# A nanobody against a Vibrio isomerase, one variant at a time

The target is 5-carboxymethyl-2-hydroxymuconate isomerase from Vibrio: MINLRMEYSAPVDERVNISRLLEDLHQVLLHDETIQRFGLSVKSNAIRSHQWFVGEQLDSADFIQLVVEVSQEYVADIRHTVIEKLTERFEQDAEKIENISVFLRAIEQHYIRHRS

The starting binder is a nanobody (VHH): EVQLVESGGGVVQPGGSLRLSCAASGFTISRVLTYWYRQAAGIERELIASISKSGDTDYVDSVKGRFTISRDNSENTMYLQMNSLRAEDTGLYYCAGRSNVRIFVFGILLPPPIYWGQGTLVTVSS

Structure prediction before any mutation:
Amino acid sequence: MINLRMEYSAPVDERVNISRLLEDLHQVLLHDETIQRFGLSVKSNAIRSHQWFVGEQLDSADFIQLVVEVSQEYVADIRHTVIEKLTERFEQDAEKIENISVFLRAIEQHYIRHRS
Amino acid sequence: EVQLVESGGGVVQPGGSLRLSCAASGFTISRVLTYWYRQAAGIERELIASISKSGDTDYVDSVKGRFTISRDNSENTMYLQMNSLRAEDTGLYYCAGRSNVRIFVFGILLPPPIYWGQGTLVTVSS
């Protein structure tokens, strides 16, 4: 399973077409050979932040970020997709935003068995 | 698509001058750290000049006082003015830009991606 969450400060709505960007990023994941080979389901959503802080300059800094979460056993296999393909498409629309980040994280599975 | 396209290379005599251009598309050149590299035959690419987002410049000793990096934000273009050219300045000249995107894998910050141009040839022949 892969989750793509785009988080952004509210004024970014006037600077970036969020729905088109989110759809395009979702398609990058859906059409990726590695994701297709493992049969991973993809869910994508966007979250608009009405209150935020970035560093020391609180009044003027916008942000936009991707949080990509994947089952831990697949993280190494999709690393290239996230760092290169997804980030390249993301940066095309996001490059003018003051603070831009991409996070690749594992979804921690419920550990129902000990290591045997 | 992110692209960097170099131009302005050519053949020039020792002591001559050339101005290289690096036209950027798919990103804003003033928002990233950008560089000039050169590569002589059989040698690895050498960083020779950089310009920061704020406009601060840095140079390798072999080109200080002879080369000037600059940019024109309205044209989204970076330049390298090369004066007092020497035979050892012969090579392929590449521009490069380092992405602003901060990429974290398991909380570890990775080096940002580097975008490269195709290079423009400078030949200094006596």

The site combines a target strand, Ile100 to Ala106, with a helix bearing Ile83, Thr87 and Glu91 and a loop around Glu95. The binder's third complementarity-determining region, CDR3, pairs with the strand and lies against the helix, while CDR1 meets the loop. Numbering is sequential along each chain and follows no antibody scheme. All structures and verdicts on binding here come from computation, and none has been measured. Each step is compared with the incumbent, the best design up to that point.

## CDR1 and the flanks of CDR3

The first step puts tryptophan in place of the binder's Arg31 and phenylalanine in place of Ile103, and predicted binding is far weaker. Arg31 hydrogen-bonds to the backbone of target Glu95 and Ile97, while Ile103 rests on target Ile83 and Thr87. Bulky rings may fit these places poorly, but the variant cannot be positioned reliably, and neither replacement can be blamed alone.

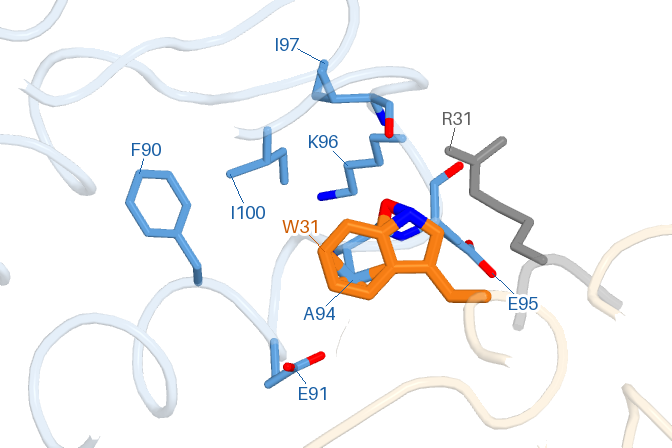
Tryptophan (new, orange) in place of Arg31 (old, gray), with target residues in blue, including Glu95, Lys96 and Ile97. Each close-up shows one of several predicted models, with close polar atoms joined by dashes; the text follows the consensus of the predictions, so the two can differ.

Phenylalanine in place of Arg102, together with tryptophan in place of Leu110, is predicted to impair binding. In the incumbent, Arg102 pairs its backbone with target Ile100 and Val102 and hydrogen-bonds to target Ser101, while Leu110 covers target Ile83. The variant's binding geometry is uncertain, leaving the cause open. The starting design stays.

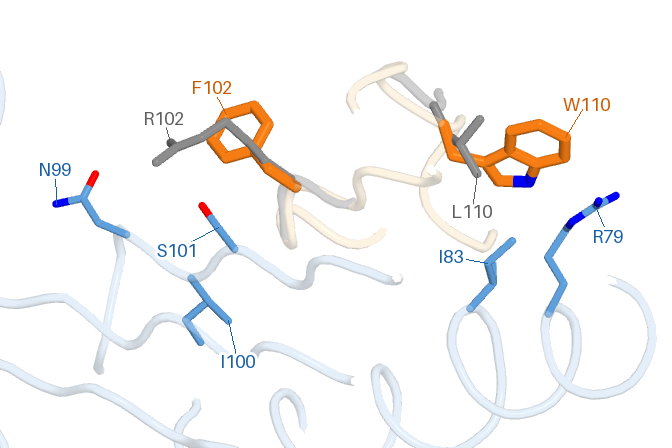
Phenylalanine in place of Arg102 and tryptophan in place of Leu110, near target Arg79, Ile83, Ile100 and Ser101.

## Along the strand and across to the helix

With leucine in place of the binder's Phe106, predicted affinity is higher. Leucine keeps the backbone hydrogen bonding to target Leu104 and the packing against target Val75 and Ala106, and it adds contact with target Arg105. A smaller, branched hydrophobic group may settle at this end of the strand more easily than a flat ring. The binder's Val105 also gains contact with target Ile83. Leu106 is carried forward.

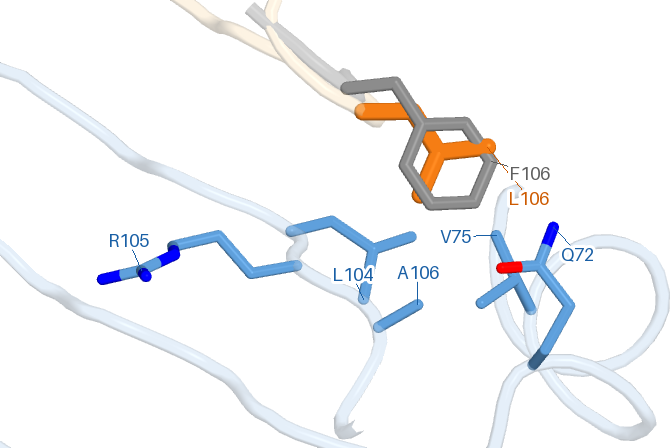
Leucine in place of Phe106, beside target Val75, Leu104, Arg105 and Ala106.

Tyrosine in place of Phe104 is predicted to be tolerated, with no real gain. Either residue lays its ring against target Phe103 and pairs through its backbone with target Val102 and Leu104. The added hydroxyl appears to contribute nothing, and the incumbent keeps phenylalanine.

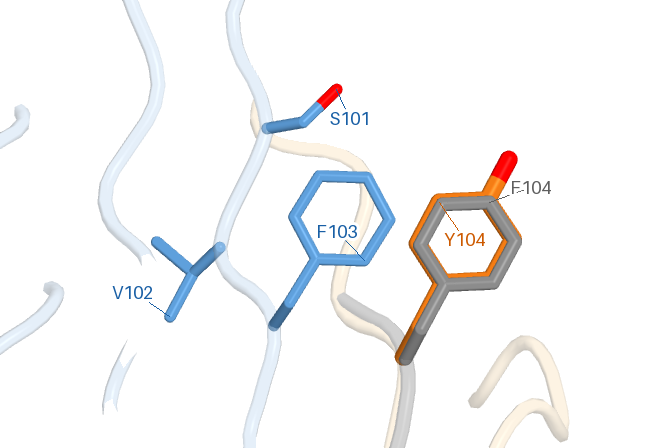
Tyrosine in place of Phe104, alongside target Ser101, Val102 and Phe103.

Leucine in place of Pro113 is predicted to boost binding. This CDR3 proline only grazes target Ile83, whereas leucine lies against Ile83, Glu84 and Thr87, probably because its longer side chain spans the gap to the helix. Elsewhere, the binder's Val2 gains contact with target Glu91, and its Val101 loses contact with target Glu91 and Ser101. Leu113 joins Leu106 in the incumbent.

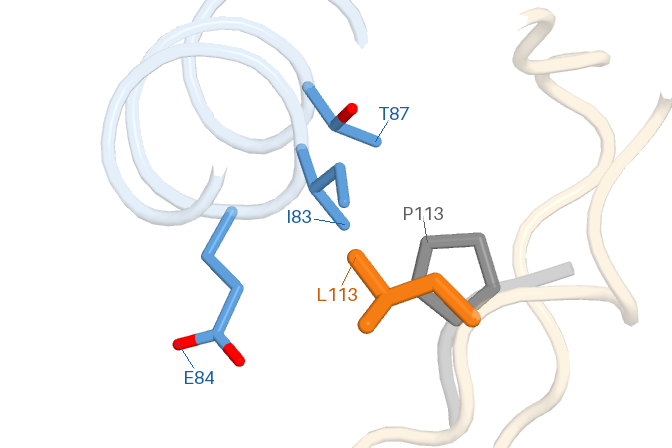
Leucine in place of Pro113, facing target Ile83, Glu84 and Thr87.

Leucine in place of Arg102 leaves predicted affinity essentially unchanged. In this incumbent, the arginine's steady contacts are just its backbone hydrogen bonds to target Ile100 and Val102. Leucine keeps them and leans on target Ser101, while contacts around target Glu91 reshuffle. The positive charge therefore seems dispensable, although Arg102 stays.

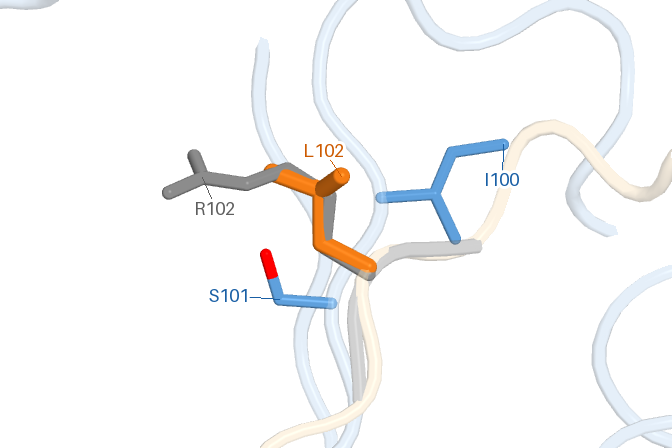
Leucine in place of Arg102, next to target Ile100 and Ser101.

## The Glu95 loop and the adjoining strand

With lysine in place of Arg31, predicted binding is about the same. The arginine now rests against target Glu95 and Lys96 without its original hydrogen bonds, and lysine merely brushes Glu95. That packing seems to matter little, at least when the positive charge is preserved. The incumbent is unchanged.

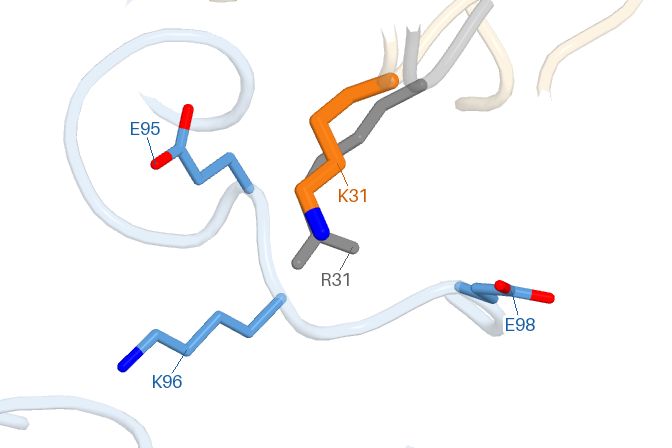
Lysine in place of Arg31, near target Glu95, Lys96 and Glu98.

Serine in place of Arg102, combined with isoleucine in place of Val105, is predicted to diminish binding. Serine preserves the backbone pairing. Val105 touches target Arg79, Ile83 and Leu104, but isoleucine retains only Leu104, and the binder's Leu113 loses target Glu84. Reduced packing on the helix could explain the decline, though the two replacements are not separated. Neither is kept.

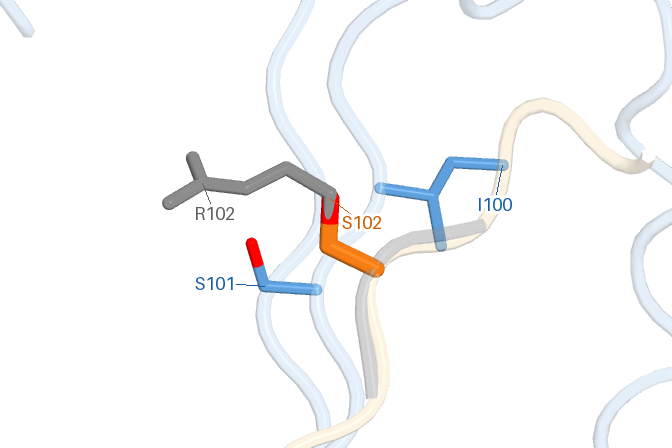
Serine in place of Arg102, with target Ile100 and Ser101.

## Around target Glu91

Isoleucine in place of Tyr115 makes predicted affinity much lower. This CDR3 tyrosine both lies against target Glu91 and hydrogen-bonds to it, a natural role for a ring tipped with a hydroxyl. Isoleucine is shorter, has no side-chain donor and makes no lasting contact with the target. The binder's Val2 also loses Glu91. Tyr115 is retained, and its reach and hydroxyl probably both count.

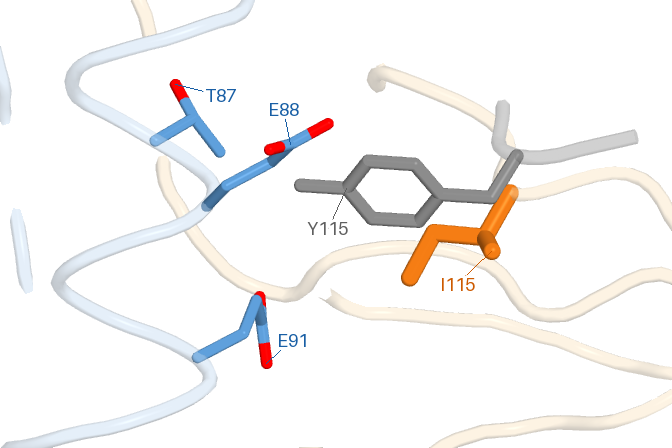
Isoleucine in place of Tyr115, opposite target Thr87, Glu88 and Glu91.

Asparagine in place of the binder's Ser99 is predicted to be severely damaging. Both residues hydrogen-bond to target Glu91, and asparagine even adds packing there, as does the binder's Val101. However, Val2 loses target Glu88 and Glu91, and Leu113 loses target Glu84. The larger amide may nudge neighbouring parts of the binder away from the helix, so preserving a hydrogen bond need not preserve the fit. Ser99 stays.

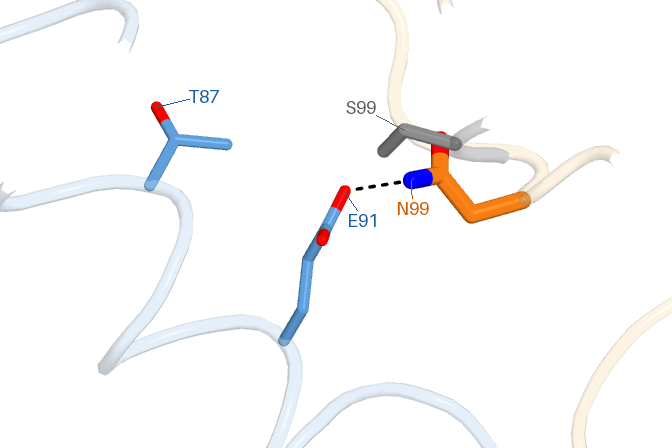
Asparagine in place of Ser99, beside target Thr87 and Glu91.

## The rim and the centre of the interface

Predicted binding is weaker with threonine in place of both Ser52 and Arg102. Binder position 52, in CDR2, has no persistent target contact in either form, and Thr102 keeps the backbone hydrogen bonds to target Ile100 and Val102. The contacts do not explain the loss, and the incumbent stands.

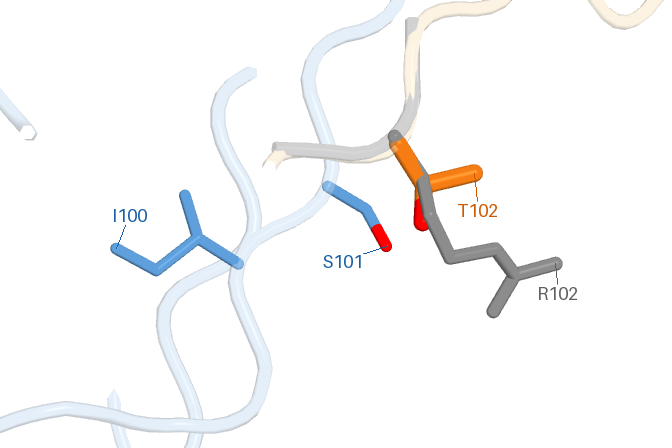
Threonine in place of Arg102, by target Ile100 and Ser101.

Alanine in place of Gly26, with aspartate in place of Tyr115, is predicted to impair binding greatly. Gly26, in CDR1, only skims target Glu91 and Gln92, whereas Tyr115 hydrogen-bonds to Glu91. No dependable structure emerges for this complex. Aspartate would remove the ring and bring a negative charge near target Glu88 and Glu91, a plausible cause given the result with isoleucine, though alanine may contribute. Both are dropped.

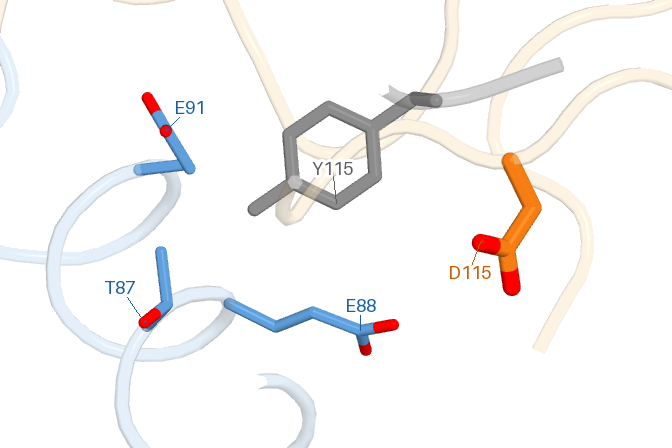
Aspartate in place of Tyr115, with the variant overlaid on the incumbent's pose near target Thr87, Glu88 and Glu91.

Serine in place of Val101 and proline in place of Phe104 together give far lower predicted affinity. Val101 nestles against target Thr87, Ile100 and Val102, a largely nonpolar patch that should suit serine less well. Proline lacks both the amide hydrogen used in strand pairing and the aromatic ring that meets target Phe103. Either could be responsible, and the variant has no trustworthy placement to inspect. The incumbent remains.

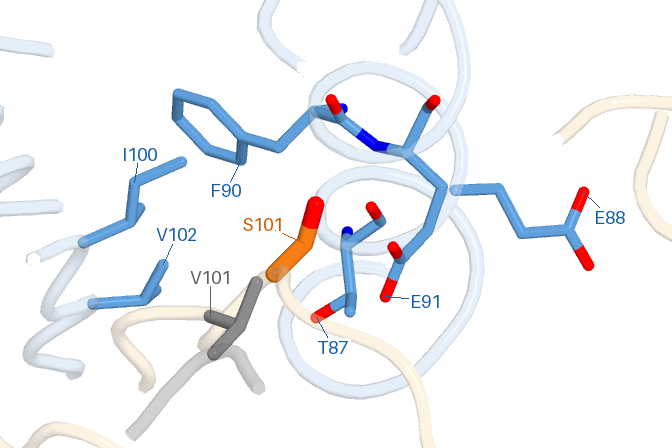
Serine in place of Val101, with the variant superimposed on the incumbent's pose among target Thr87, Phe90, Ile100 and Val102.

The pairing of serine in place of Thr28 with leucine in place of Asn100 is predicted to diminish binding. Thr28 hydrogen-bonds to target Glu95, which serine hardly reaches despite keeping a hydroxyl. Asn100 lightly touches target Glu91, Glu98 and Ile100, and leucine brushes only Ile100. The lost hydrogen bond may matter, as may a nonpolar group among acidic neighbours. Neither replacement is adopted.

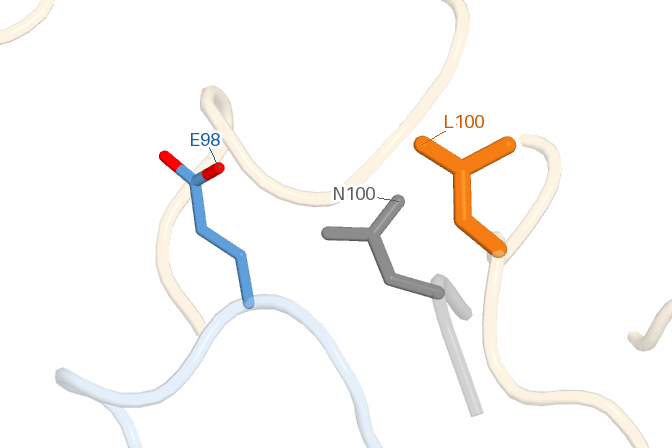
Leucine in place of Asn100, near target Glu98.

With tryptophan in place of both Val101 and Phe104, predicted binding is much weaker. The valine fits between the target's helix and strand, and the phenylalanine lies on target Phe103. Large indole rings might crowd these places and disturb strand pairing, but the modelled arrangement is too uncertain to show this or to single out either. The incumbent holds.

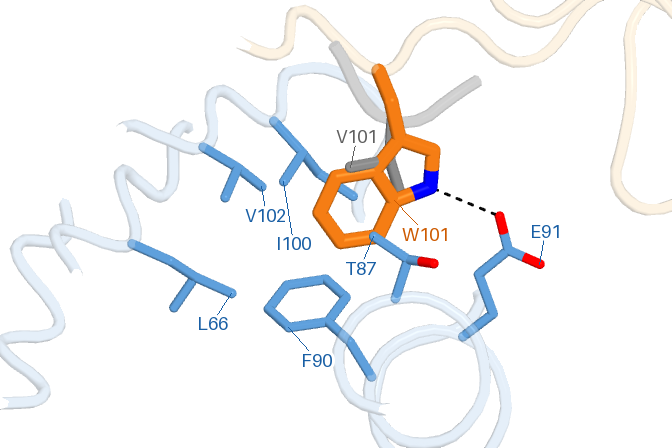
Tryptophan in place of Val101, among target Leu66, Thr87, Phe90, Ile100 and Val102.

Alanine in place of Val32, together with threonine in place of Ser52, is predicted to be advantageous. Neither position, in CDR1 and CDR2 respectively, makes sustained contact with the target before or after, so the contacts offer no explanation. An indirect effect on loop shape is possible. Thr52 also appears in a lower-ranked pair, but neither replacement is tested alone, so the credit belongs to the combination. Both are kept.

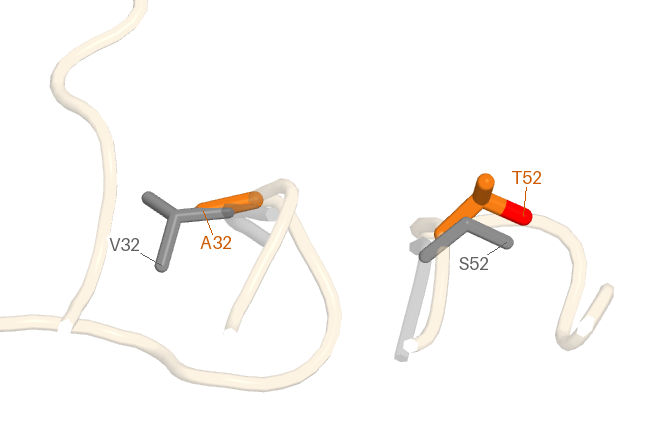
Alanine in place of Val32 and threonine in place of Ser52, with no target residue close enough to be drawn.

## The whole interface

The best design carries Ala32, Thr52, Leu106 and Leu113. Its predicted binding is far stronger than that of the starting design, and its interface is modelled with confidence, including a salt bridge from binder Lys53 to target Glu98.

Its sequence is: EVQLVESGGGVVQPGGSLRLSCAASGFTISRALTYWYRQAAGIERELIASITKSGDTDYVDSVKGRFTISRDNSENTMYLQMNSLRAEDTGLYYCAGRSNVRIFVLGILLPPLIYWGQGTLVTVSS

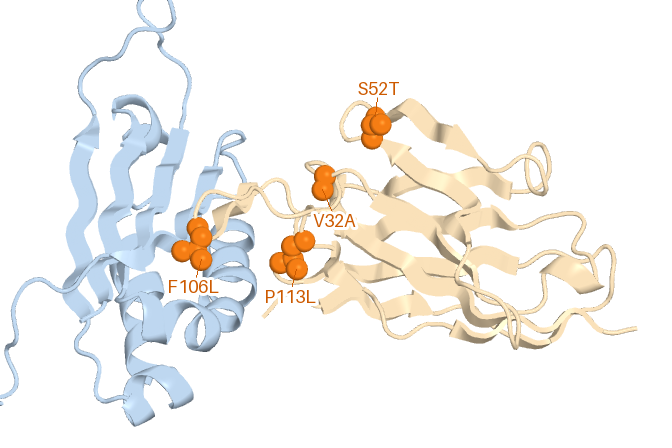
The whole final complex, with the target pale blue, the binder pale orange and side chains that differ from the start as orange spheres.

The predictions favor a CDR3 whose backbone at positions 102, 104 and 106 pairs with the target strand. Along that stretch of the binder, they favor a compact hydrophobic residue at 101, phenylalanine or tyrosine at 104, and leucine over phenylalanine at 106. Position 102 accepts arginine or leucine. Against the helix, the preferred binder presents aliphatic side chains at 103, 105, 110 and 113, with leucine outperforming proline at 113.

For target Glu91, the predictions strongly favor the binder's small Ser99 and long, aromatic Tyr115, both hydrogen-bond donors. At the rim, they support keeping Thr28, allow arginine or lysine at 31, and prefer Ala32 with Thr52.

The clearest things to avoid are asparagine at binder position 99 and the loss of Tyr115. On the less direct evidence of paired replacements, the predictions also disfavor added aromatic bulk at 31 or in the middle of CDR3, serine at 101, serine or threonine at 102, and proline within the paired strand.